# Antibody substitutions against a Microviridae nonstructural protein

The surface this antibody covers on its target, a nonstructural protein from Microviridae, combines strands bearing aromatic side chains, a loop carrying an arginine, and neighbouring helices with acidic and hydrophobic residues.

Target sequence: MNHVMITILDRAAGAYSRPSFYAATGQAIRQFQDEINRADKDNVLFAHPDDFDLYELGSFDDNTGAFKLLDKPRQIAIGKQLKTGAQQ

Starting antibody Fv: VH: EVQLLESGGGLVQPGGSLRLSCAASGFTFSSYAMSWVRQAPGKGLEWVSAISWKRGYTYYADSVKGRFTISRDNSKNTLYLQMNSLRAEDTAVYYCVKDGYFKLPFPLPAMDSWGRGTTVTVSS VL: QSVLTQPPSVSEAPGQRVTIACSGSSSNIGIMAVSWYQQLPGKAPTLLIYYNNRRASGVSDRFSGSKSGTSASLAISGLQSEDEADYYCAAFDLLTFKDVFGGGTKVTVL

Predicted complex (target, then binder):
């Protein structure tokens, strides 16, 4: 079974976080949006949504243990645009 | 304040088993990935295992894969490490580690809180 | 040994600046966020820096982090005796799918 490998880019730091696995990118986007909007003093995504974007890195086959990376990370969501109450 | 309290270390013979526990408080345990990191006497830090905030994803260093099992009980705010088939090279202080805040199956970019450690000694 | 390479030790006089290099590869430091940990003698490690250059809560602005290519650096300005500790860099390695640490650097204040 293939899982989508998803990470978060901190644009201020120019770095990606440790990847996570989802069945599909839509699930990752929903969870990312929920976290962007969850108020908590330790939640850096809530505090600085303008710094963070969601990227797909590739896929993982849980039968073989094989990772397959994309040629380059692909942006799938922008944290700034997912903040509740944001005006366009 | 975050507190992580390890227990279950001790002296054990090679081939033996131990179960480490880590009692967590001061944060929403169920929202964070957790890890075990060990440090052999006079040596540096070695990542051992990680578990997502949900129990579906677990990861292990090659040196412990197949012998150690990480688990968590979110209702008890407790992280576990079952260690079987112990070897002399598993002798270390074992730290319970909270990863950075984020509800993903994998630990986030930093290990932001560490317990005091529990000592495991594997010796004949 | 350690996947990330750090010098075993560095030393400098009080008030001066030290830097600690951490060399990795394209599969870890080159693409992934770097964190730094301080371990005081006899104590558990504590987080200093995450996401290459963000300071953890309560960490002095005398500590700074940076990354260029596959190498990261921790700088300590205004060196004080309480900065004597072991310092570890860490990152995730995307090829091996594991967290990796540097071997640690002992900072000595002369």
């Amino acid at each position: 079974m293939n899982h989508v490998m998803i990470t978060i880019l901190d644009r201020a730091a120019g770095a990606y976080s440790r990847p996570s696995f989802y069945a599909a990118t839509g699930q990752a986007i929903r969870q990312f949006q929920d976290e962007i909007n969850r108020a908590d003093k330790d939640n850096v995504l809530f505090a600085h949504p303008d710094d963070f974007d969601l990227y797909e890195l590739g896929s993982f086959d849980d039968n073989t243990g094989a990772f397959k990376l994309l040629d380059k990370p692909r942006q799938i969501a922008i944290g700034k645009q997912l903040k509740t109450g944001a005006q366009q | 304040e975050v507190q992580l309290l390890e227990s279950g270390g001790g002296l054990v013979q090679p081939g033996g088993s131990l179960r480490l526990s880590c009692a967590a408080s001061g944060f929403t345990f169920s929202s964070y990935a957790m890890s075990w990191v060990r440090q052999a006497p006079g040596k540096g830090l070695e990542w051992v295992s990680a578990i997502s905030w949900k129990r579906g994803y677990t990861y292990y260093a090659d040196s412990v894969k197949g012998r150690f099992t990480i688990s968590r009980d979110n209702s008890k705010n407790t992280l576990y490490l079952q260690m079987n088939s112990l070897r002399a090279e598993d002798t270390a202080v074992y730290y319970c580690v909270k990863d950075g805040y984020f509800k993903l199956p994998f630990p986030l970019p930093a290990m932001d809180s560490w317990g005091r450690g529990t000592t495991v000694t594997v010796s004949s | 040994q350690s996947v990330l390479t750090q010098p075993p030790s560095v030393s400098e006089a009080p008030g001066q600046r030290v830097t600690i290099a951490c060399s990795g590869s394209s599969s870890n430091i080159g693409i992934m966020a770097v964190s730094w940990y301080q371990q005081l003698p006899g104590k558990a490690p504590t987080l200093l820096i995450y996401y290459n250059n963000r300071r953890a809560s309560g960490v002095s602005d005398r500590f700074s982090g940076s990354k260029s290519g596959t190498s990261a650096s921790l700088a300590i300005s205004g060196l004080q005796s309480e900065d004597e500790a072991d310092y570890y860099c860490a990152a995730f390695d995307l090829l091996t799918f594991k967290d990796v640490f540097g071997g640690g650097t002992k900072v000595t204040v002369l």

Numbering is sequential along each chain. All structures and effects here are computed rather than measured, and real binding may differ. Each mutant is compared with the parent, the best design so far.

## Heavy-chain Leu108Glu

Heavy-chain Leu108, in CDR-H3, hydrogen-bonds through its backbone to target Arg18. Glutamate gives a predicted loss. The mutant cannot be placed reliably, so its contacts are unknown, but an acid near an arginine is evidently not enough.

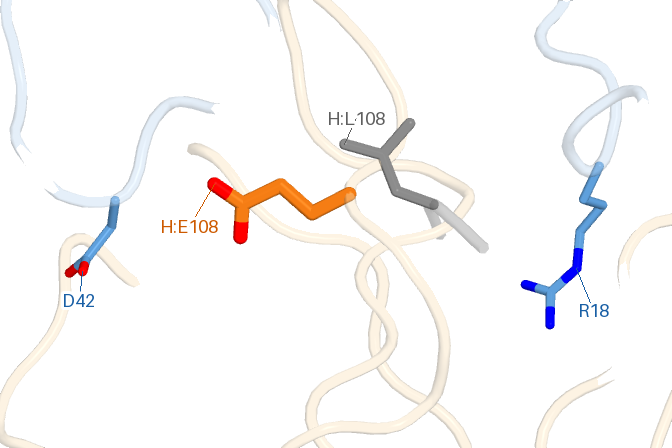
Heavy-chain Leu108Glu with target Arg18 and Asp42, showing the old side chain in gray, the new in orange and target residues in blue. In every panel, a dashed line is a polar contact in that particular model; the discussion ignores those that don't recur across predictions.

## Heavy-chain Asp99Tyr and Pro109Gln

Heavy-chain Asp99 forms a salt bridge with target Arg18, and Pro109 rests against target Ser17. With tyrosine and glutamine, predicted affinity is lower and the binding mode uncertain. Lost charge pairing or a looser loop could be responsible.

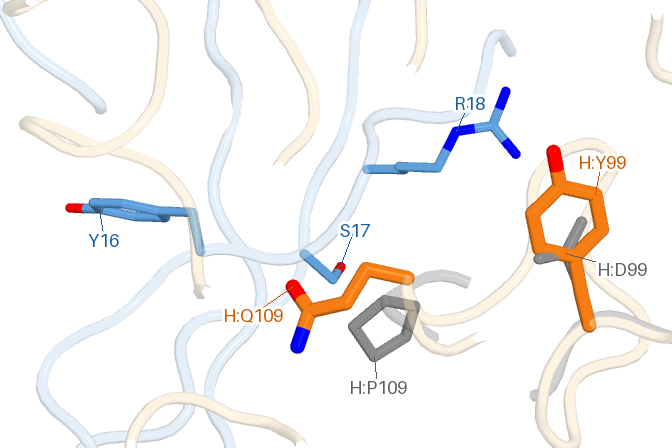
Heavy-chain Asp99Tyr and Pro109Gln with target Tyr16, Ser17 and Arg18.

## Light-chain Asp99Trp

Light-chain Asp99, in CDR-L3, also pairs with target Arg18. Tryptophan alone brings a predicted loss, and no dependable complex emerges. The bulky, neutral ring probably cannot replace the carboxylate's attraction to arginine.

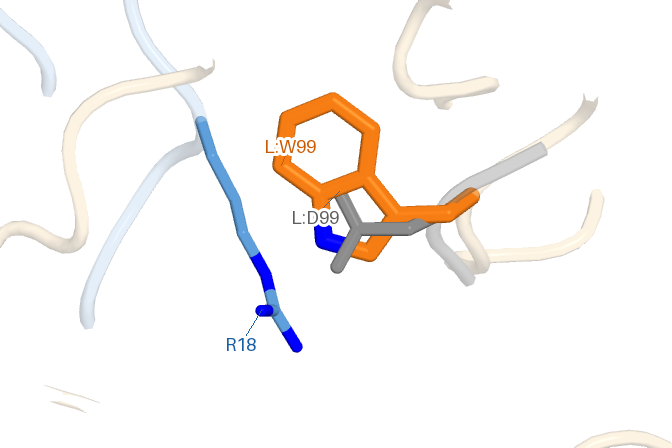
Light-chain Asp99Trp with target Arg18.

## Heavy-chain Pro107Lys and light-chain Asp99Asn

Heavy-chain Pro107 lies against target Arg18 and makes a backbone hydrogen bond to it, while light-chain Asp99 supplies its salt bridge. Predicted affinity falls, leaving the placement unresolved. Adding a positive charge and removing a negative one could each disfavor the arginine.

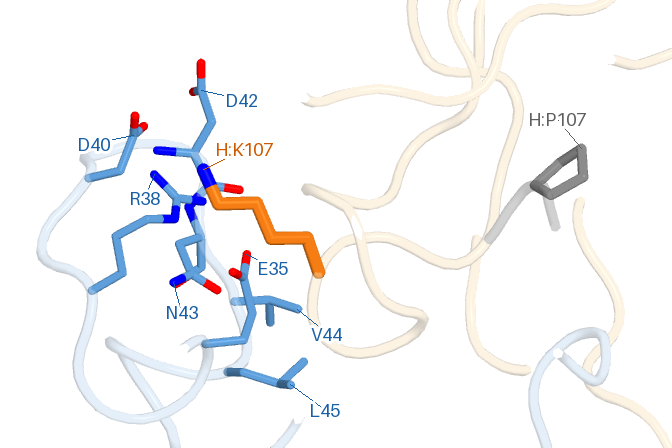
Heavy-chain Pro107Lys, overlaid on the parent's pose, with target Glu35, Arg38, Asp40 and Asp42 through Leu45.

## Heavy-chain Tyr57Phe

Heavy-chain Tyr57, in CDR-H2, contacts target Phe21. Removing its hydroxyl yields a predicted gain, and this mutant becomes the parent. Phe57 keeps that contact and adds target His3, suggesting that a less polar ring suits this aromatic patch. Heavy-chain Phe106 also exchanges target Arg18 and Pro19 for Gln31.

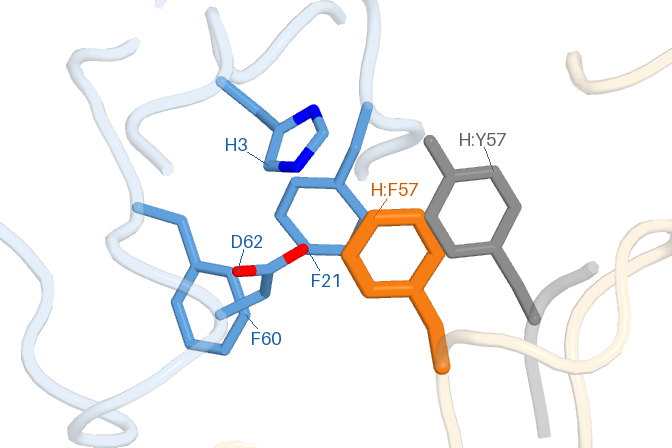
Heavy-chain Tyr57Phe with target His3, Phe21, Phe60 and Asp62.

## Heavy-chain Pro105Leu

In the new parent, heavy-chain Pro105 sits against target Tyr22 and hydrogen-bonds through its backbone to target Ser20. Leucine lowers predicted affinity. It meets target Gln31 and Glu35 instead, and heavy-chain Phe106 loses Gln31. Proline's rigidity may hold the loop against the strand.

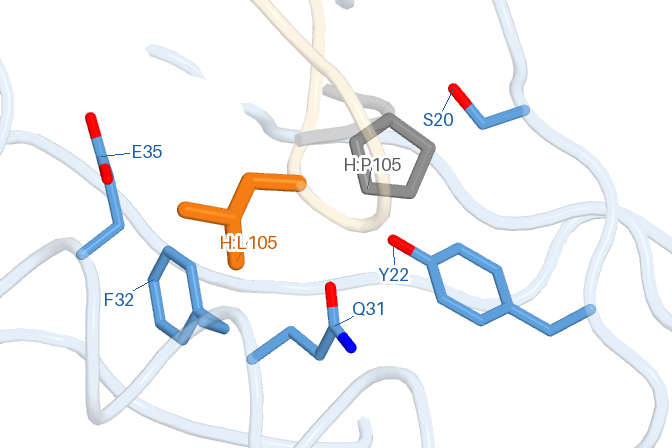
Heavy-chain Pro105Leu with target Ser20, Tyr22, Gln31, Phe32 and Glu35.

## Heavy-chain Phe57Leu and Phe102Tyr, light-chain Asn52Phe

Heavy-chain Phe57 contacts target His3 and Phe21, and heavy-chain Phe102 covers target Ile8, Val44 and Leu45. Light-chain Asn52 hydrogen-bonds to the backbone of target Ala13. The combination is a predicted loss. Without a trustworthy structure, the cause remains open.

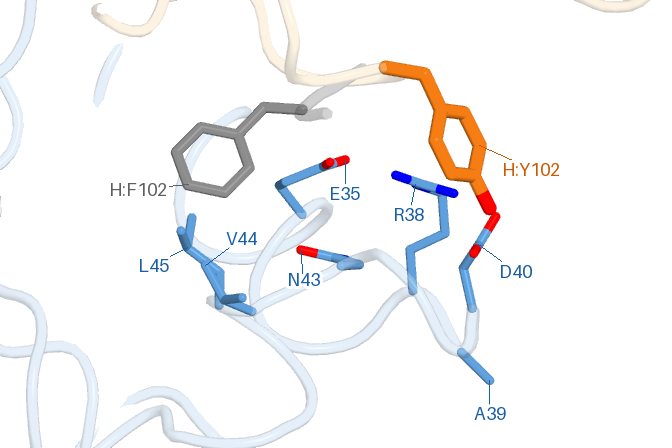
Heavy-chain Phe102Tyr, overlaid on the parent's pose, with target Glu35, Arg38, Ala39, Asp40, Asn43, Val44 and Leu45.

## Heavy-chain Gly56Ser, Phe102Leu and Pro105Leu

Heavy-chain Gly56 has no consistent target contact, whereas Phe102 covers the hydrophobic patch and Pro105 meets target Ser20 and Tyr22. Predicted affinity is lower. Ser56 finds no partner, Leu102 only grazes target Glu35, and Leu105 moves to target Ile8. Pro105Leu, already unfavorable alone, is a likely contributor.

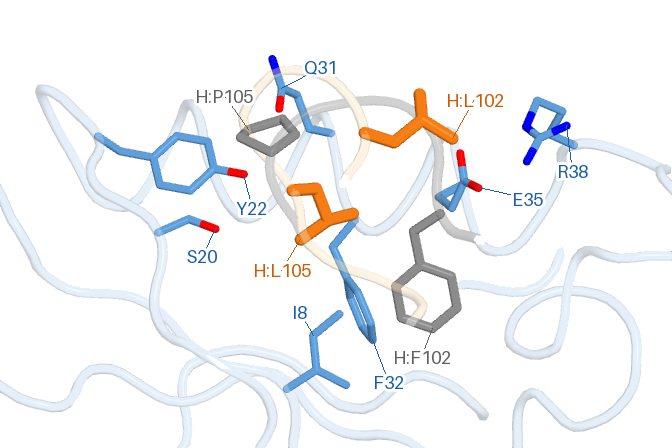
Heavy-chain Pro105Leu and Phe102Leu with target Ile8, Ser20, Tyr22, Gln31, Phe32, Glu35 and Arg38.

## Heavy-chain Phe102Leu, light-chain Asn52Val and Phe97Lys

Heavy-chain Phe102 and light-chain Asn52 start from the contacts just described, and light-chain Phe97 lies against target Met5, Pro19 and Phe21. Predicted affinity rises, and all three substitutions are carried forward.

Leu102 only brushes target Asp42, and Val52 keeps contact with target Ala13 without the hydrogen bond. Lys97 lies along target Phe67 and hydrogen-bonds to the backbone of target Gly65, a plausible use of its long carbon chain and charged tip. Heavy-chain Lys103 gains a salt bridge with target Asp40. No single substitution can be credited.

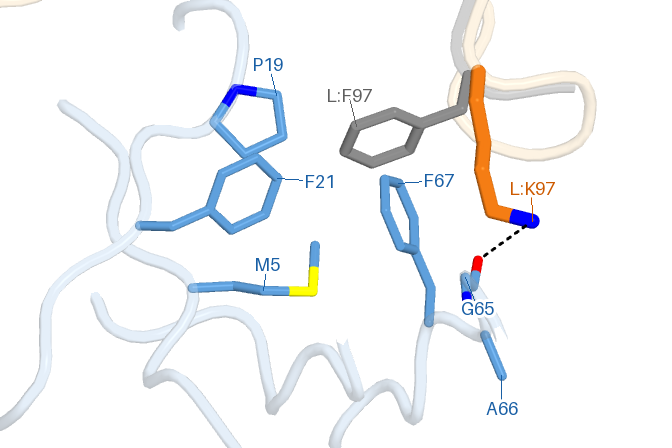
Light-chain Phe97Lys with target Met5, Pro19, Phe21, Gly65, Ala66 and Phe67.

## Heavy-chain Phe57Tyr, light-chain Val52Asn and Asp99Asn

Heavy-chain Phe57 now touches target His3, Phe21 and Phe60. Light-chain Val52 meets target Ala13, and light-chain Asp99 pairs with target Arg18. These substitutions produce a large predicted loss and no reliable placement. Undoing the favorable Tyr57Phe and neutralizing the aspartate probably both contribute.

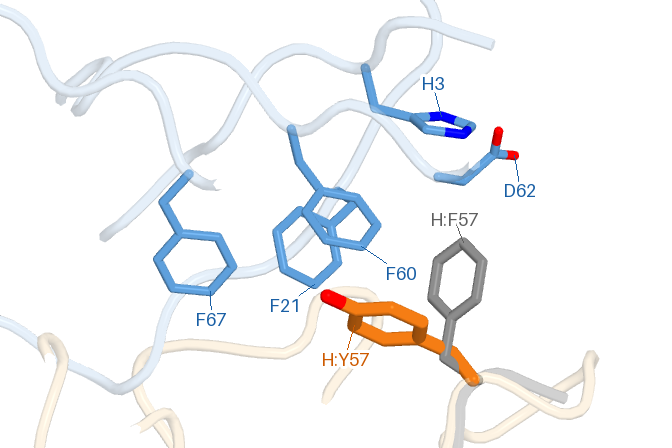
Heavy-chain Phe57Tyr, overlaid on the parent's pose, with target His3, Phe21, Phe60, Asp62 and Phe67.

## Heavy-chain Leu104Met and light-chain Tyr50Arg

Heavy-chain Leu104 skims target Glu35, Arg38 and Asn43, and the light-chain framework residue Tyr50 skims target Val44. Predicted affinity is much lower. Met104 contacts target Gln31, Arg50 lightly touches target Asp42 and Val44, and the heavy-chain Lys103 salt bridge disappears. Even peripheral residues may help position CDR-H3.

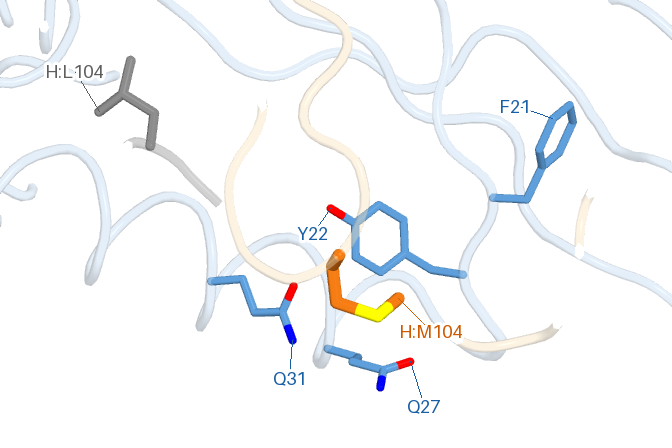
Heavy-chain Leu104Met, with the parent overlaid on the new pose, beside target Phe21, Tyr22, Gln27 and Gln31.

## Heavy-chain Leu104Phe, Pro107Ser and Pro109Thr

Heavy-chain Leu104 is peripheral, while Pro107 and Pro109 rest on target Ser20 and Ser17, respectively. Predicted affinity is essentially unchanged, so the parent stays. Phe104 has no steady partner, Ser107 hydrogen-bonds to target Ser17 and Arg18, and Thr109 bonds to Arg18's backbone. These additions may merely offset the lost heavy-chain Leu108 hydrogen bond and Lys103 salt bridge.

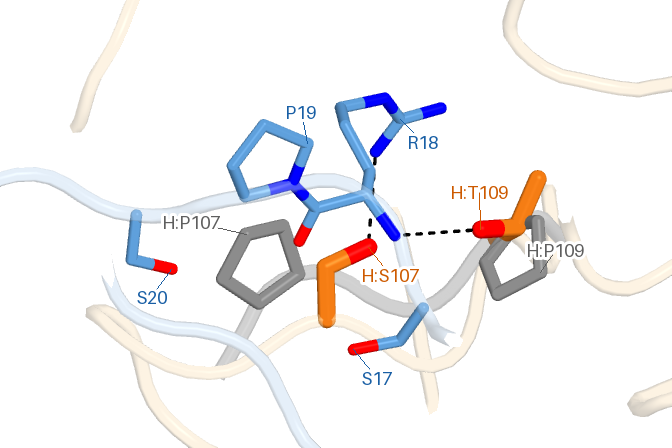
Heavy-chain Pro107Ser and Pro109Thr with target Ser17, Arg18, Pro19 and Ser20.

## Heavy-chain Arg55Val, Leu102His and Phe106Glu

Heavy-chain Arg55 lacks a steady contact and Leu102 brushes target Asp42, but Phe106 nestles among target Ile8, Tyr22, Gln31, Phe32 and Leu54. A large predicted loss follows, and the antibody shifts. Val55 remains unengaged, His102 grazes target Glu35, and Glu106 only skims target Ile8, Ser17 and Arg18. A charge probably suits the ring's largely hydrophobic site poorly.

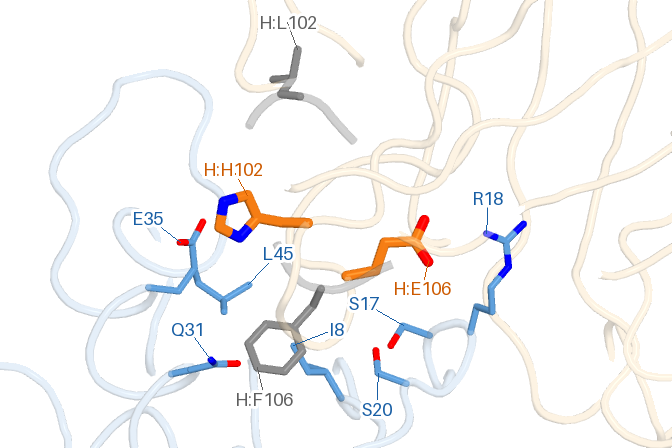
Heavy-chain Phe106Glu and Leu102His with target Ile8, Ser17, Arg18, Ser20, Gln31, Glu35 and Leu45.

## Heavy-chain Tyr59Glu and light-chain Tyr50Ile

Heavy-chain Tyr59 lightly touches target Phe21, as light-chain Tyr50 does target Val44. Predicted affinity drops sharply. Ile50 fits more closely against Val44, but Glu59 has no stable partner and several CDR-H3 contacts vanish. The tyrosines may support the loops, though their slight contacts do not explain so large an effect.

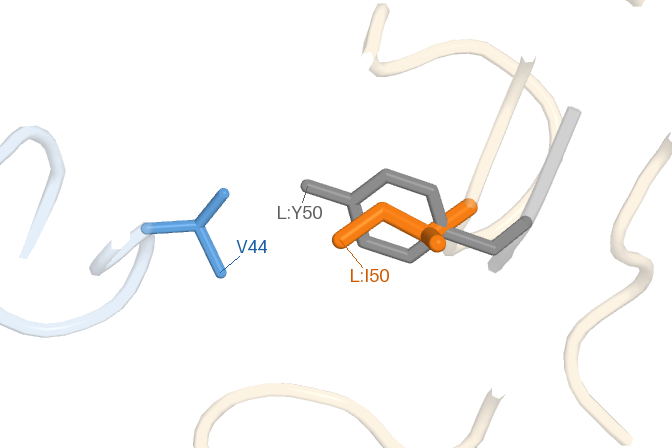
Light-chain Tyr50Ile with target Val44.

## Heavy-chain Leu104Ile and Phe106His, light-chain Arg54Lys

Heavy-chain Leu104 is peripheral and Phe106 occupies its hydrophobic site. Light-chain Arg54 forms salt bridges with target Asp10 and Asp51 and lies against target Val44 and Phe52. The predicted loss is large, and the antibody moves. Ile104 meets target Gln31 and Glu35, His106 leaves its site to hydrogen-bond with Glu35, and Lys54 retains only Asp10. Histidine's polarity and the loss of arginine's broad, forked tip could both matter.

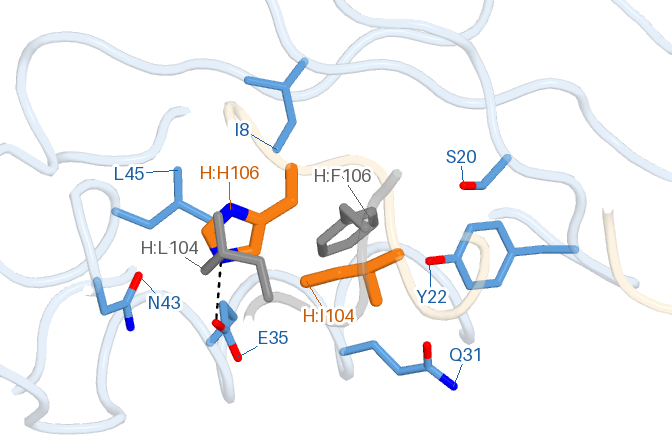
Heavy-chain Phe106His and Leu104Ile with target Ile8, Ser20, Tyr22, Gln31, Glu35, Asn43 and Leu45.

## Light-chain Ile31Phe and Asn53Ile

Light-chain Ile31 lies against target Tyr16, their backbones hydrogen-bonded, and light-chain Asn53 grazes target Ala12 and Ala13. The pair gives a predicted gain and is kept. Phe31 preserves the Tyr16 interactions and reaches target Leu57 and Pro73, while Ile53 settles against the alanines. Extra hydrophobic burial likely outweighs the lost heavy-chain Lys103 salt bridge and reduced Phe106 packing.

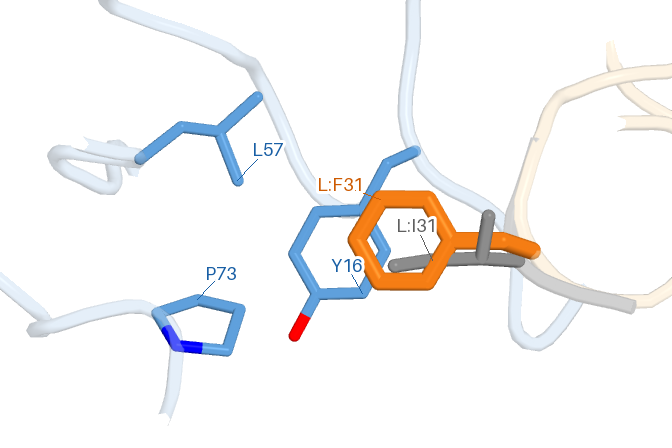
Light-chain Ile31Phe with target Tyr16, Leu57 and Pro73.

## What the predictions favor

The best design carries heavy-chain Tyr57Phe and Phe102Leu with light-chain Ile31Phe, Asn52Val, Asn53Ile and Phe97Lys. Its interface is confidently modelled, and its predicted affinity is much higher than at the start.

Final sequence: VH: EVQLLESGGGLVQPGGSLRLSCAASGFTFSSYAMSWVRQAPGKGLEWVSAISWKRGFTYYADSVKGRFTISRDNSKNTLYLQMNSLRAEDTAVYYCVKDGYLKLPFPLPAMDSWGRGTTVTVSS VL: QSVLTQPPSVSEAPGQRVTIACSGSSSNIGFMAVSWYQQLPGKAPTLLIYYVIRRASGVSDRFSGSKSGTSASLAISGLQSEDEADYYCAAFDLLTKKDVFGGGTKVTVL

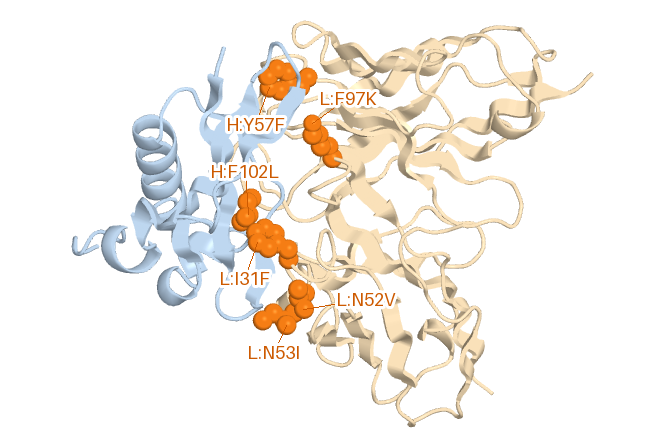
The final complex, with the target pale blue, the antibody pale orange and substituted side chains as orange spheres.

The predictions favor charged anchors surrounded by hydrophobic contact. Target Arg18 pairs with aspartate at position 99 of both chains, and target Asp10 and Asp51 pair with light-chain Arg54. Backbone hydrogen bonds join light-chain residues 31 and 33 to target Tyr16.

Around these anchors, the favored residues are phenylalanine at heavy-chain 57 for target Phe21 and proline at heavy-chain 105 for target Tyr22. On weaker evidence from combined substitutions, the light chain favors phenylalanine at 31, aliphatic residues at 52 and 53, and lysine at 97.

The predictions disfavor removing light-chain Asp99, or introducing heavy-chain Glu108 or Leu105. Polar replacements for heavy-chain Phe106 and substitutions at light-chain Tyr50 also look risky, although each appears only alongside other changes.